# A nanobody against a helical face of GvpL/GvpF

A binder at this site has to cover a largely nonpolar patch of helices while accommodating the charged and polar side chains scattered among them. The target is the gas vesicle protein GvpL/GvpF from Actinophytocola oryzae, and the binder is a nanobody. Every structure and binding outcome here comes from computation rather than experiment.

Target sequence: MRPAMLDGLVEVHACLRFDEEEALVAAHDERLSGTRSTYDLVTWRRARSDALLAPVAAAARGQVLLPDRVPTEERRAFLLPHEDVASARAVITALTHLAGVETECTGPLPPVSFVPAPPI

Starting nanobody: QVQLQESGGGLVQPGGSLRLSCAASGSIEDILMMGWYRQPPGKQREWVATILSTGAPAYADSVKGRFAISRDNAKNTVYLQMNDLKPEDTAVYYCNAVGWDPKSWGQGTQVTVSS

Folding the sequences together gives this model.
Amino acid sequence: MRPAMLDGLVEVHACLRFDEEEALVAAHDERLSGTRSTYDLVTWRRARSDALLAPVAAAARGQVLLPDRVPTEERRAFLLPHEDVASARAVITALTHLAGVETECTGPLPPVSFVPAPPI
Amino acid sequence: QVQLQESGGGLVQPGGSLRLSCAASGSIEDILMMGWYRQPPGKQREWVATILSTGAPAYADSVKGRFAISRDNAKNTVYLQMNDLKPEDTAVYYCNAVGWDPKSWGQGTQVTVSS
Repeated sequence: MRPAMLDGLVEVHACLRFDEEEALVAAHDERLSGTRSTYDLVTWRRARSDALLAPVAAAARGQVLLPDRVPTEERRAFLLPHEDVASARAVITALTHLAGVETECTGPLPPVSFVPAPPI
Repeated sequence: QVQLQESGGGLVQPGGSLRLSCAASGSIEDILMMGWYRQPPGKQREWVATILSTGAPAYADSVKGRFAISRDNAKNTVYLQMNDLKPEDTAVYYCNAVGWDPKSWGQGTQVTVSS
């Protein structure tokens, strides 16, 4: 039984969408990498999302990747103490002020992404 | 390519104040945000505060109203003003910077709140 493990915990989703033109400009500034490609942009979005969402991840008890709906986005679920939801939302929302970054914050939600499947 | 140097830590009594500084040098034009994390004794590193390149701040709930993050763009320096310090604030405080390159960290500065 796991209800005590999840007491006071909720799920918050962060969706970051990046302007690909901004990513291409950054790739040209690293001319020595000559190997930039569609794969490099996916890797770049993952690394940038890791860095930008680090304050949320630091408060979280866990995180998982969610499926992309469009190619230019990165979506994650964070398992957070209920009391940290407001600061997590503040961080995620503030990131939209960065050039070429749009964000969406959904939650609090039941922690469905963090509940193990019951055994058969 | 970003170098970070923290300073301003020390020993202070409960209720006291300290101001931490983090001076950035190197490829600073690509910094998107800077922040402070702390590692209390025997605990994992936790986020404290972040300031975006736009000047917008954000804080962990445990420090809201007591800590203030700011930046001086002329000096490429970020400050953490820590007021009403409590024993629970005892930790090594780390500055970080986030840009295009992987995240950079400073070496840390010790803050001890004790009688």

Numbering is sequential along each chain, not by an antibody scheme. At the start, the binder's CDR2 lies against target V91, A94, L95 and H97, while M33 in CDR1 and framework W47 share target P55. Each design is made from the template, meaning the best design so far.

## 1. L32→Q

Binder L32, in CDR1, only grazes target R48, L52 and L98. It becomes glutamine, and the predicted outcome is a large improvement in binding. The pose shifts, and Q32 rests on target L98 while hydrogen-bonding to R48 and the A99 backbone. The amide probably satisfies polar partners that leucine cannot. This becomes the template.

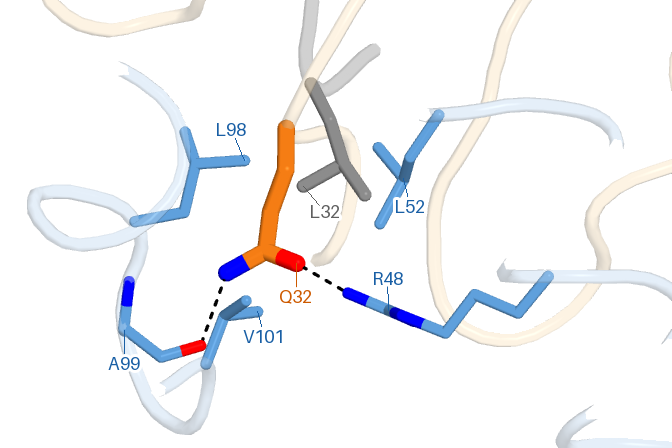
L32→Q, with the old side chain gray, the new one orange, and target R48, L52, L98, A99 and V101 blue. The close-ups each come from a single predicted structure, whose polar contacts are dashed; the description keeps to bonds found in a majority of the models.

## 2. A58→V

Binder A58, in CDR2, sits against target P55. With valine installed, the nanobody is predicted to bind less well. V58 meets target V91 instead, and binder W47 loses target A58 as the pose shifts. The extra bulk may not suit this template's arrangement.

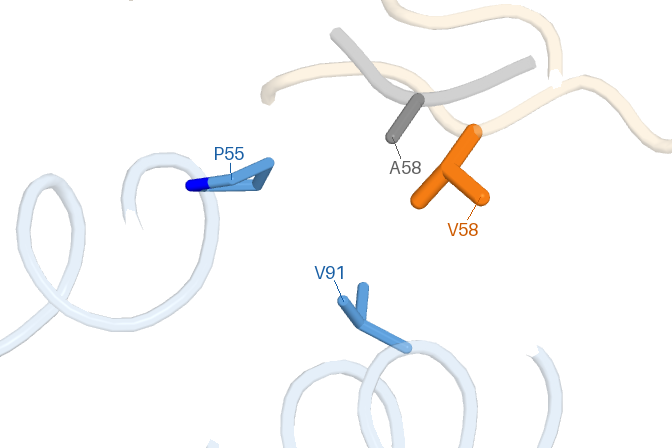
A58→V beside target P55 and V91.

## 3. Q32→L/A56→D/A58→V

Binder Q32 bonds to target R48 and A99, binder A56 has no steady partner, and binder A58 touches target P55. For this variant, predicted binding improves, and it becomes the template.

The pose shifts and the glutamine's bonds go, but D56 hydrogen-bonds to target H97 and V58 covers target A90 and V91. Valine was unfavorable alone, so its effect may depend on context, though no single mutation can take the credit.

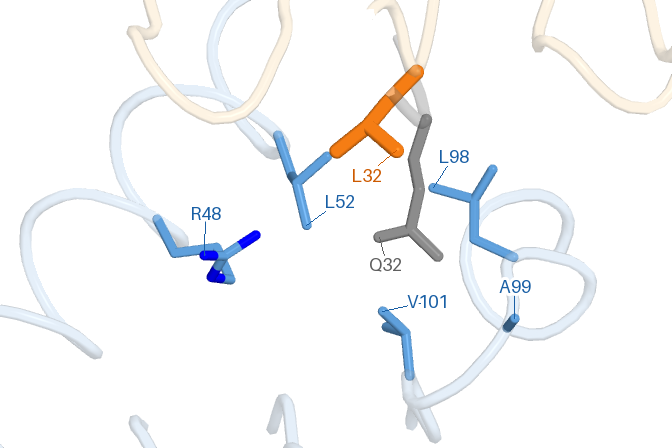
Q32→L near target R48, L52, L98, A99 and V101.

## 4. L32→F/V58→I/W100→M

Binder L32 makes only glancing contacts, V58 covers target A90 and V91, and W100 in CDR3 leans on target R48. Changing all three brings a steep predicted decline. No reliable pose emerges, so the contacts cannot identify a cause.

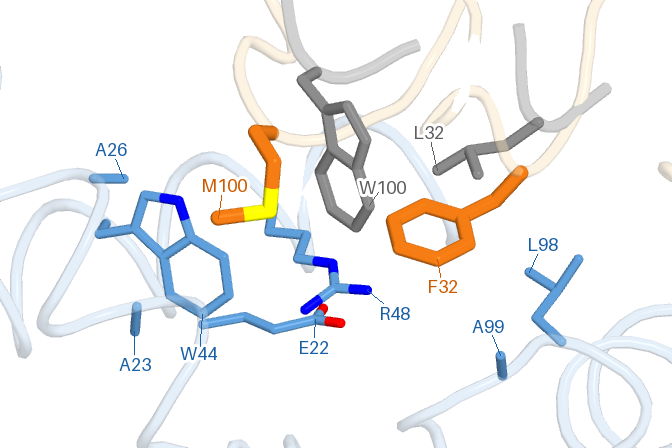
W100→M and L32→F, with target residues including W44, R48 and L98.

## 5. V58→L

Binder V58 lies on target A90 and V91. With leucine there, the model gives a far weaker binder, without a dependable pose. The longer side chain may fit poorly so close to the helix.

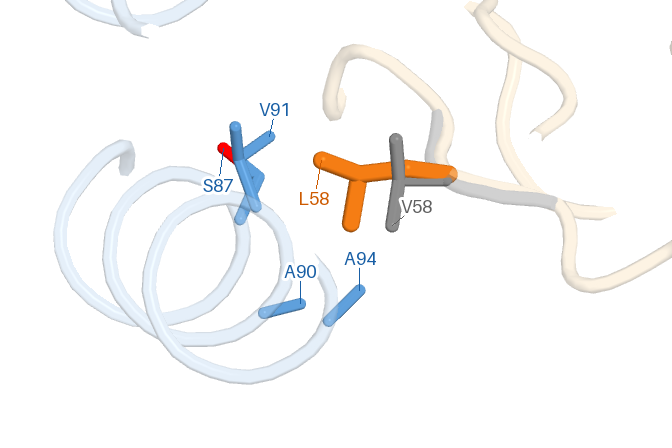
V58→L laid onto the template's pose, near target S87, A90, V91 and A94.

## 6. L52→Y/V98→T/P102→S

Binder L52, in CDR2, nestles against target A94, L95 and L98. In CDR3, V98 contacts target A51 and P102 brushes it. For this variant, computed binding deteriorates.

Y52 keeps target A94 and L95 but loses L98, which binder T54 picks up. T98 still meets target A51, and S102 has no steady partner. A poorer fit of tyrosine is plausible, but these mutations are not separated.

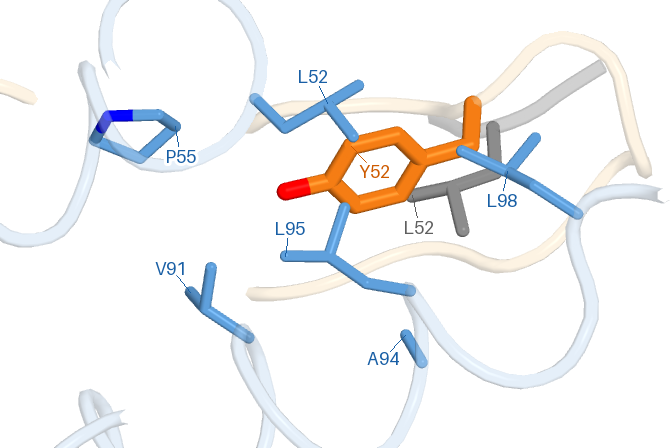
Binder L52→Y among target residues including A94, L95 and L98.

## 7. S53→D/V58→T/Y59→H

In CDR2, S53 skims target L98, V58 covers target A90 and V91, and Y59 skims target S87. All three change, and the predicted result is a sharp decline. The contacts stay the same and do not explain it. Placing a charge or hydroxyl beside nonpolar surface could carry a desolvation cost.

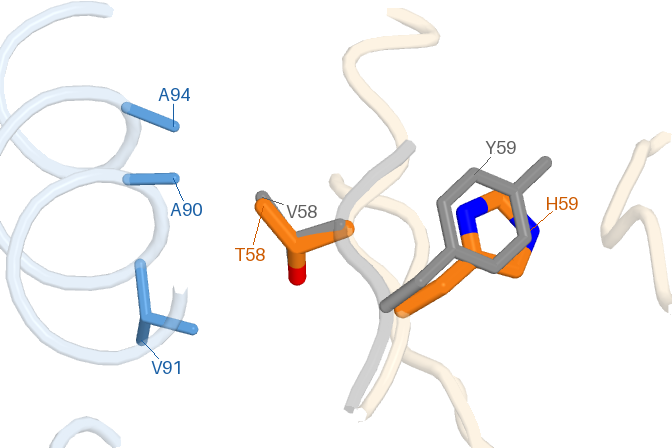
V58→T and Y59→H beside target A90, V91 and A94.

## 8. L52→Y

Binder L52 contacts target A94, L95 and L98. With tyrosine as the only mutation, the nanobody is expected to be far inferior, and its pose is uncertain. This aliphatic patch probably accommodates a large phenol badly. Why design 6 suffers less is unclear.

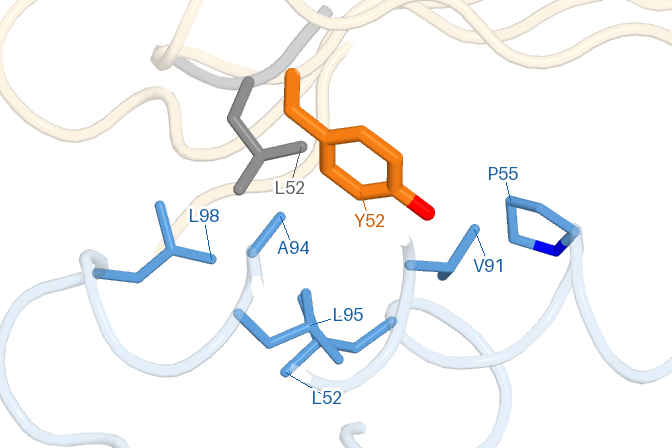
Binder L52→Y with target L52, P55, V91, A94, L95 and L98.

## 9. D56→Q

Binder D56, in CDR2, hydrogen-bonds to target H97. For the glutamine variant, predicted binding is about unchanged, and the template keeps aspartate. Q56 packs against target H97 instead, suggesting that neither the charge nor that bond is essential.

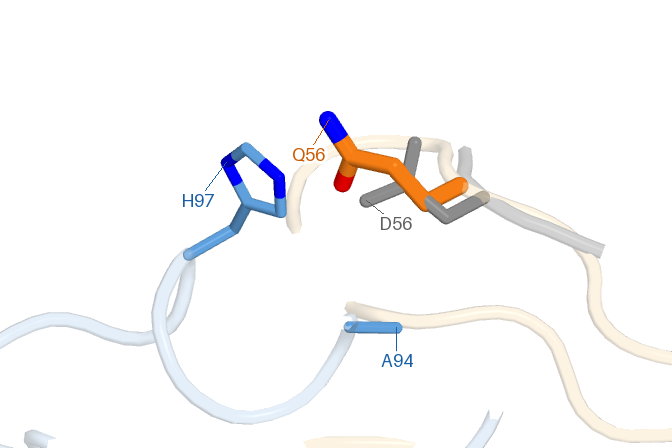
D56→Q beside target A94 and H97.

## 10. T50→F/T54→A/W100→Y

Binder T50 just reaches target P55, T54 rests on target H97, and W100 on target R48. Mutating them together gives a large computed decline. With no trustworthy pose, crowding at position 50 cannot be distinguished from lost packing at the other two.

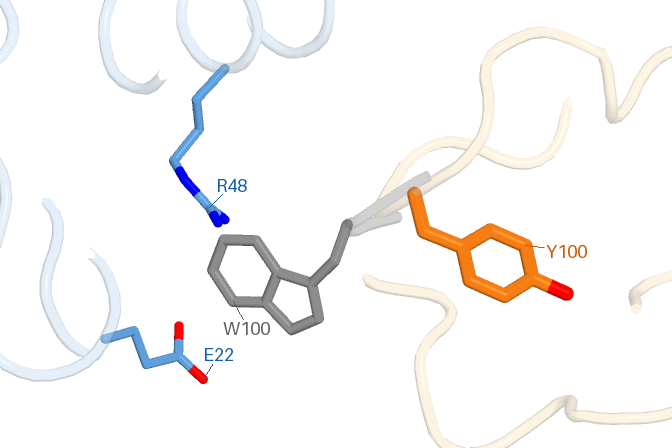
W100→Y laid onto the template's pose, near target E22 and R48.

## 11. L52→Y/T54→L/V98→M

Binder L52 sits on target A94, L95 and L98, T54 on target H97, and V98 on target A51. With these three larger residues installed, the model gives a much poorer binder and no settled pose. Tyrosine does this alone, so we learn little about the other mutations.

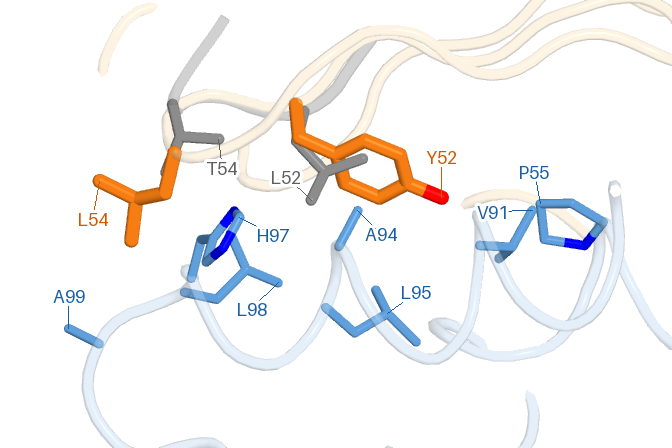
L52→Y and T54→L laid onto the template's pose, near target residues including A94, L95, H97 and L98.

## 12. D56→E

Binder D56 pairs with target H97. For the glutamate variant, modelled binding deteriorates badly, leaving no reliable pose to explain why. Glutamine's length and aspartate's charge are each tolerated, so perhaps the trouble is a charge held farther out.

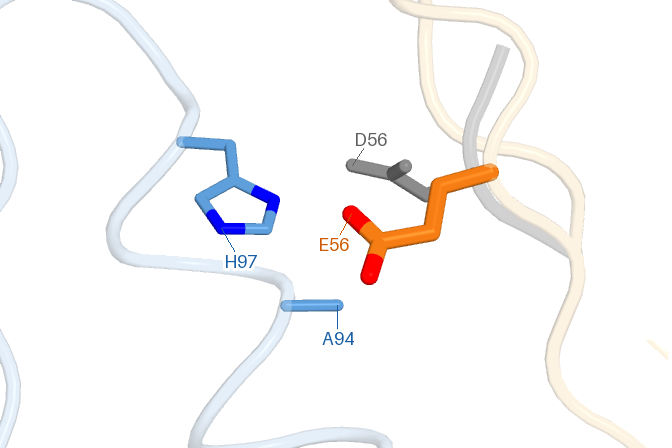
D56→E laid onto the template's pose, beside target A94 and H97.

## 13. P102→I

Binder P102 lightly touches target A51. It becomes isoleucine, and the predicted outcome is an improvement, making this the template.

I102 has no steady target contact itself, but binder W100 gains target F18 and L52, and binder T54 gains target L98. The benefit is probably indirect: removing proline's backbone constraint may let CDR3 seat its tryptophan better.

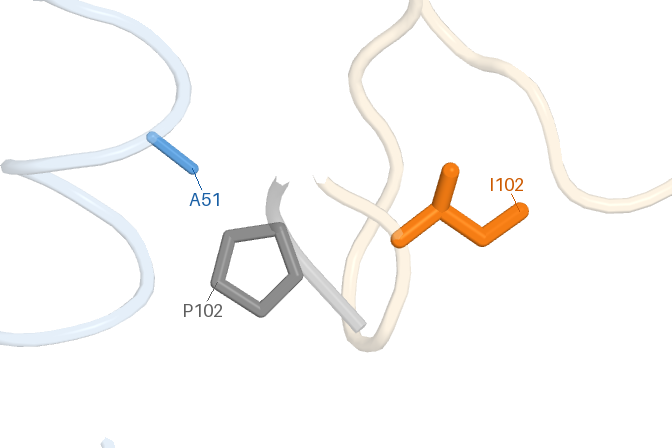
P102→I near target A51.

## 14. T54→N/D56→V/K103→T

Binder T54 lies against target H97 and L98, D56 bonds to that histidine, and K103 in CDR3 has no steady partner. With these mutations, the nanobody is predicted to be inferior.

N54 and V56 only graze target H97, and T103 skims target R48 and A51. Despite some new contacts elsewhere, both backbone hydrogen bonds to target S87 disappear. A looser hold on this helix is a likely cause.

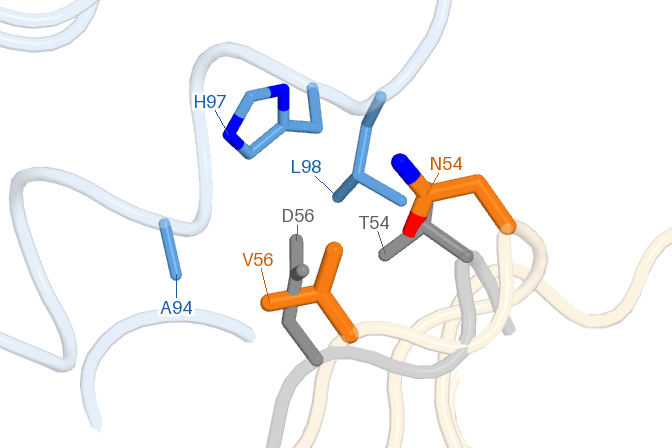
T54→N and D56→V beside target A94, H97 and L98.

## 15. V58→F

Binder V58 covers target A90 and V91. For the phenylalanine variant, predicted binding falls steeply. The ring also reaches target A94, but the pose shifts: binder W47 loses target V91, and binder L52 and T54 lose target L98. The bulk seems to displace its neighbors.

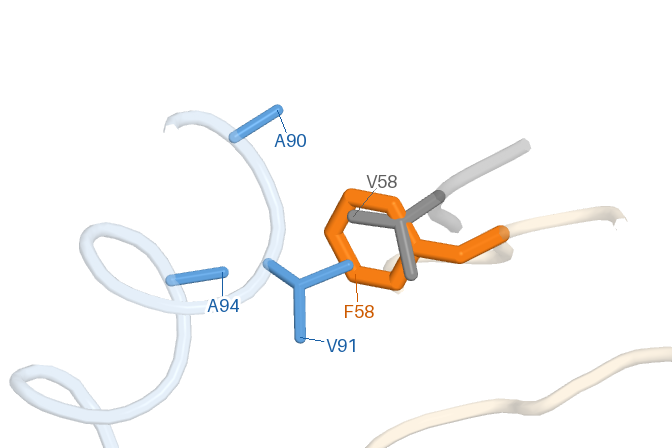
V58→F against target A90, V91 and A94.

## 16. E29→S

Binder E29, in CDR1, makes no lasting target contact. It becomes serine, with essentially no change in computed binding, and the template stays. S29 also lacks a partner, so this position probably lies outside the interface.

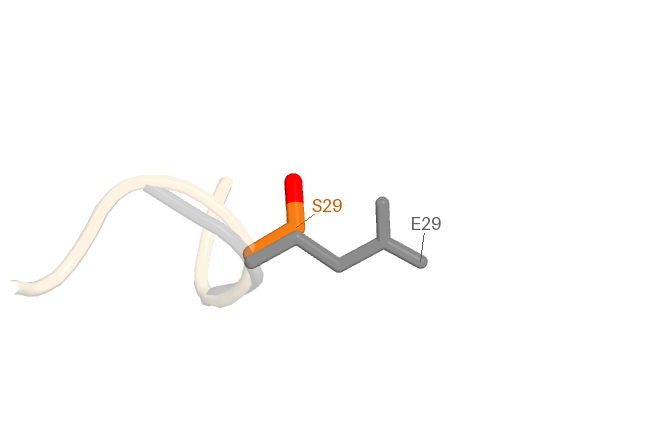
E29→S, with no target residue close enough to draw.

## 17. L52→V

Binder L52 spans target A94, L95 and L98. With valine installed, the nanobody is expected to bind far less well. V52 misses target L95, and binder T54 loses target L98. Valine appears too short, and gains elsewhere, including a salt bridge from binder D101 to target R48, do not compensate.

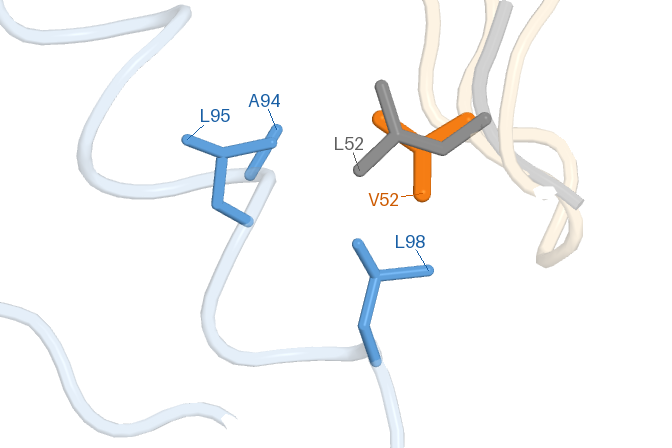
Binder L52→V against target A94, L95 and L98.

## What this target wants

The best overall is design 13, which carries A56→D/A58→V/P102→I and is predicted to bind far better than the starting nanobody.

Final sequence: QVQLQESGGGLVQPGGSLRLSCAASGSIEDILMMGWYRQPPGKQREWVATILSTGDPVYADSVKGRFAISRDNAKNTVYLQMNDLKPEDTAVYYCNAVGWDIKSWGQGTQVTVSS

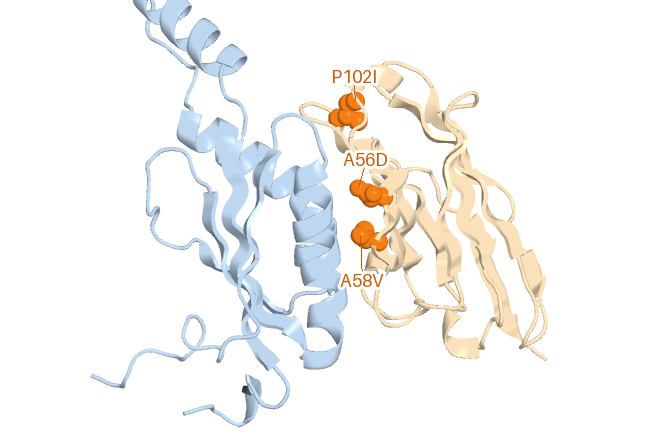
The final complex, with the target pale blue, the binder pale orange, and side chains that differ from the start as orange spheres.

The predictions favor closely sized aliphatic side chains in CDR2: leucine at 52 for target A94, L95 and L98, and valine at 58 for target A90 and V91. Beside target H97, they favor threonine at binder 54, though it is never varied alone, and aspartate or glutamine at 56. Glutamine at binder 32 helps the starting design but is untested in the final one.

Binder M33 and W47 supply nonpolar cover for target P55, while the backbones of Y59 and D61 bond to target S87. In CDR3, V98 meets target A51, and W100 lies against target F18, R48, L52 and V101, apparently helped by isoleucine at binder 102.

The predictions argue against tyrosine or valine at binder 52, leucine or phenylalanine at 58, and glutamate at 56. At these positions, a difference of one carbon can be enough to spoil the modelled fit.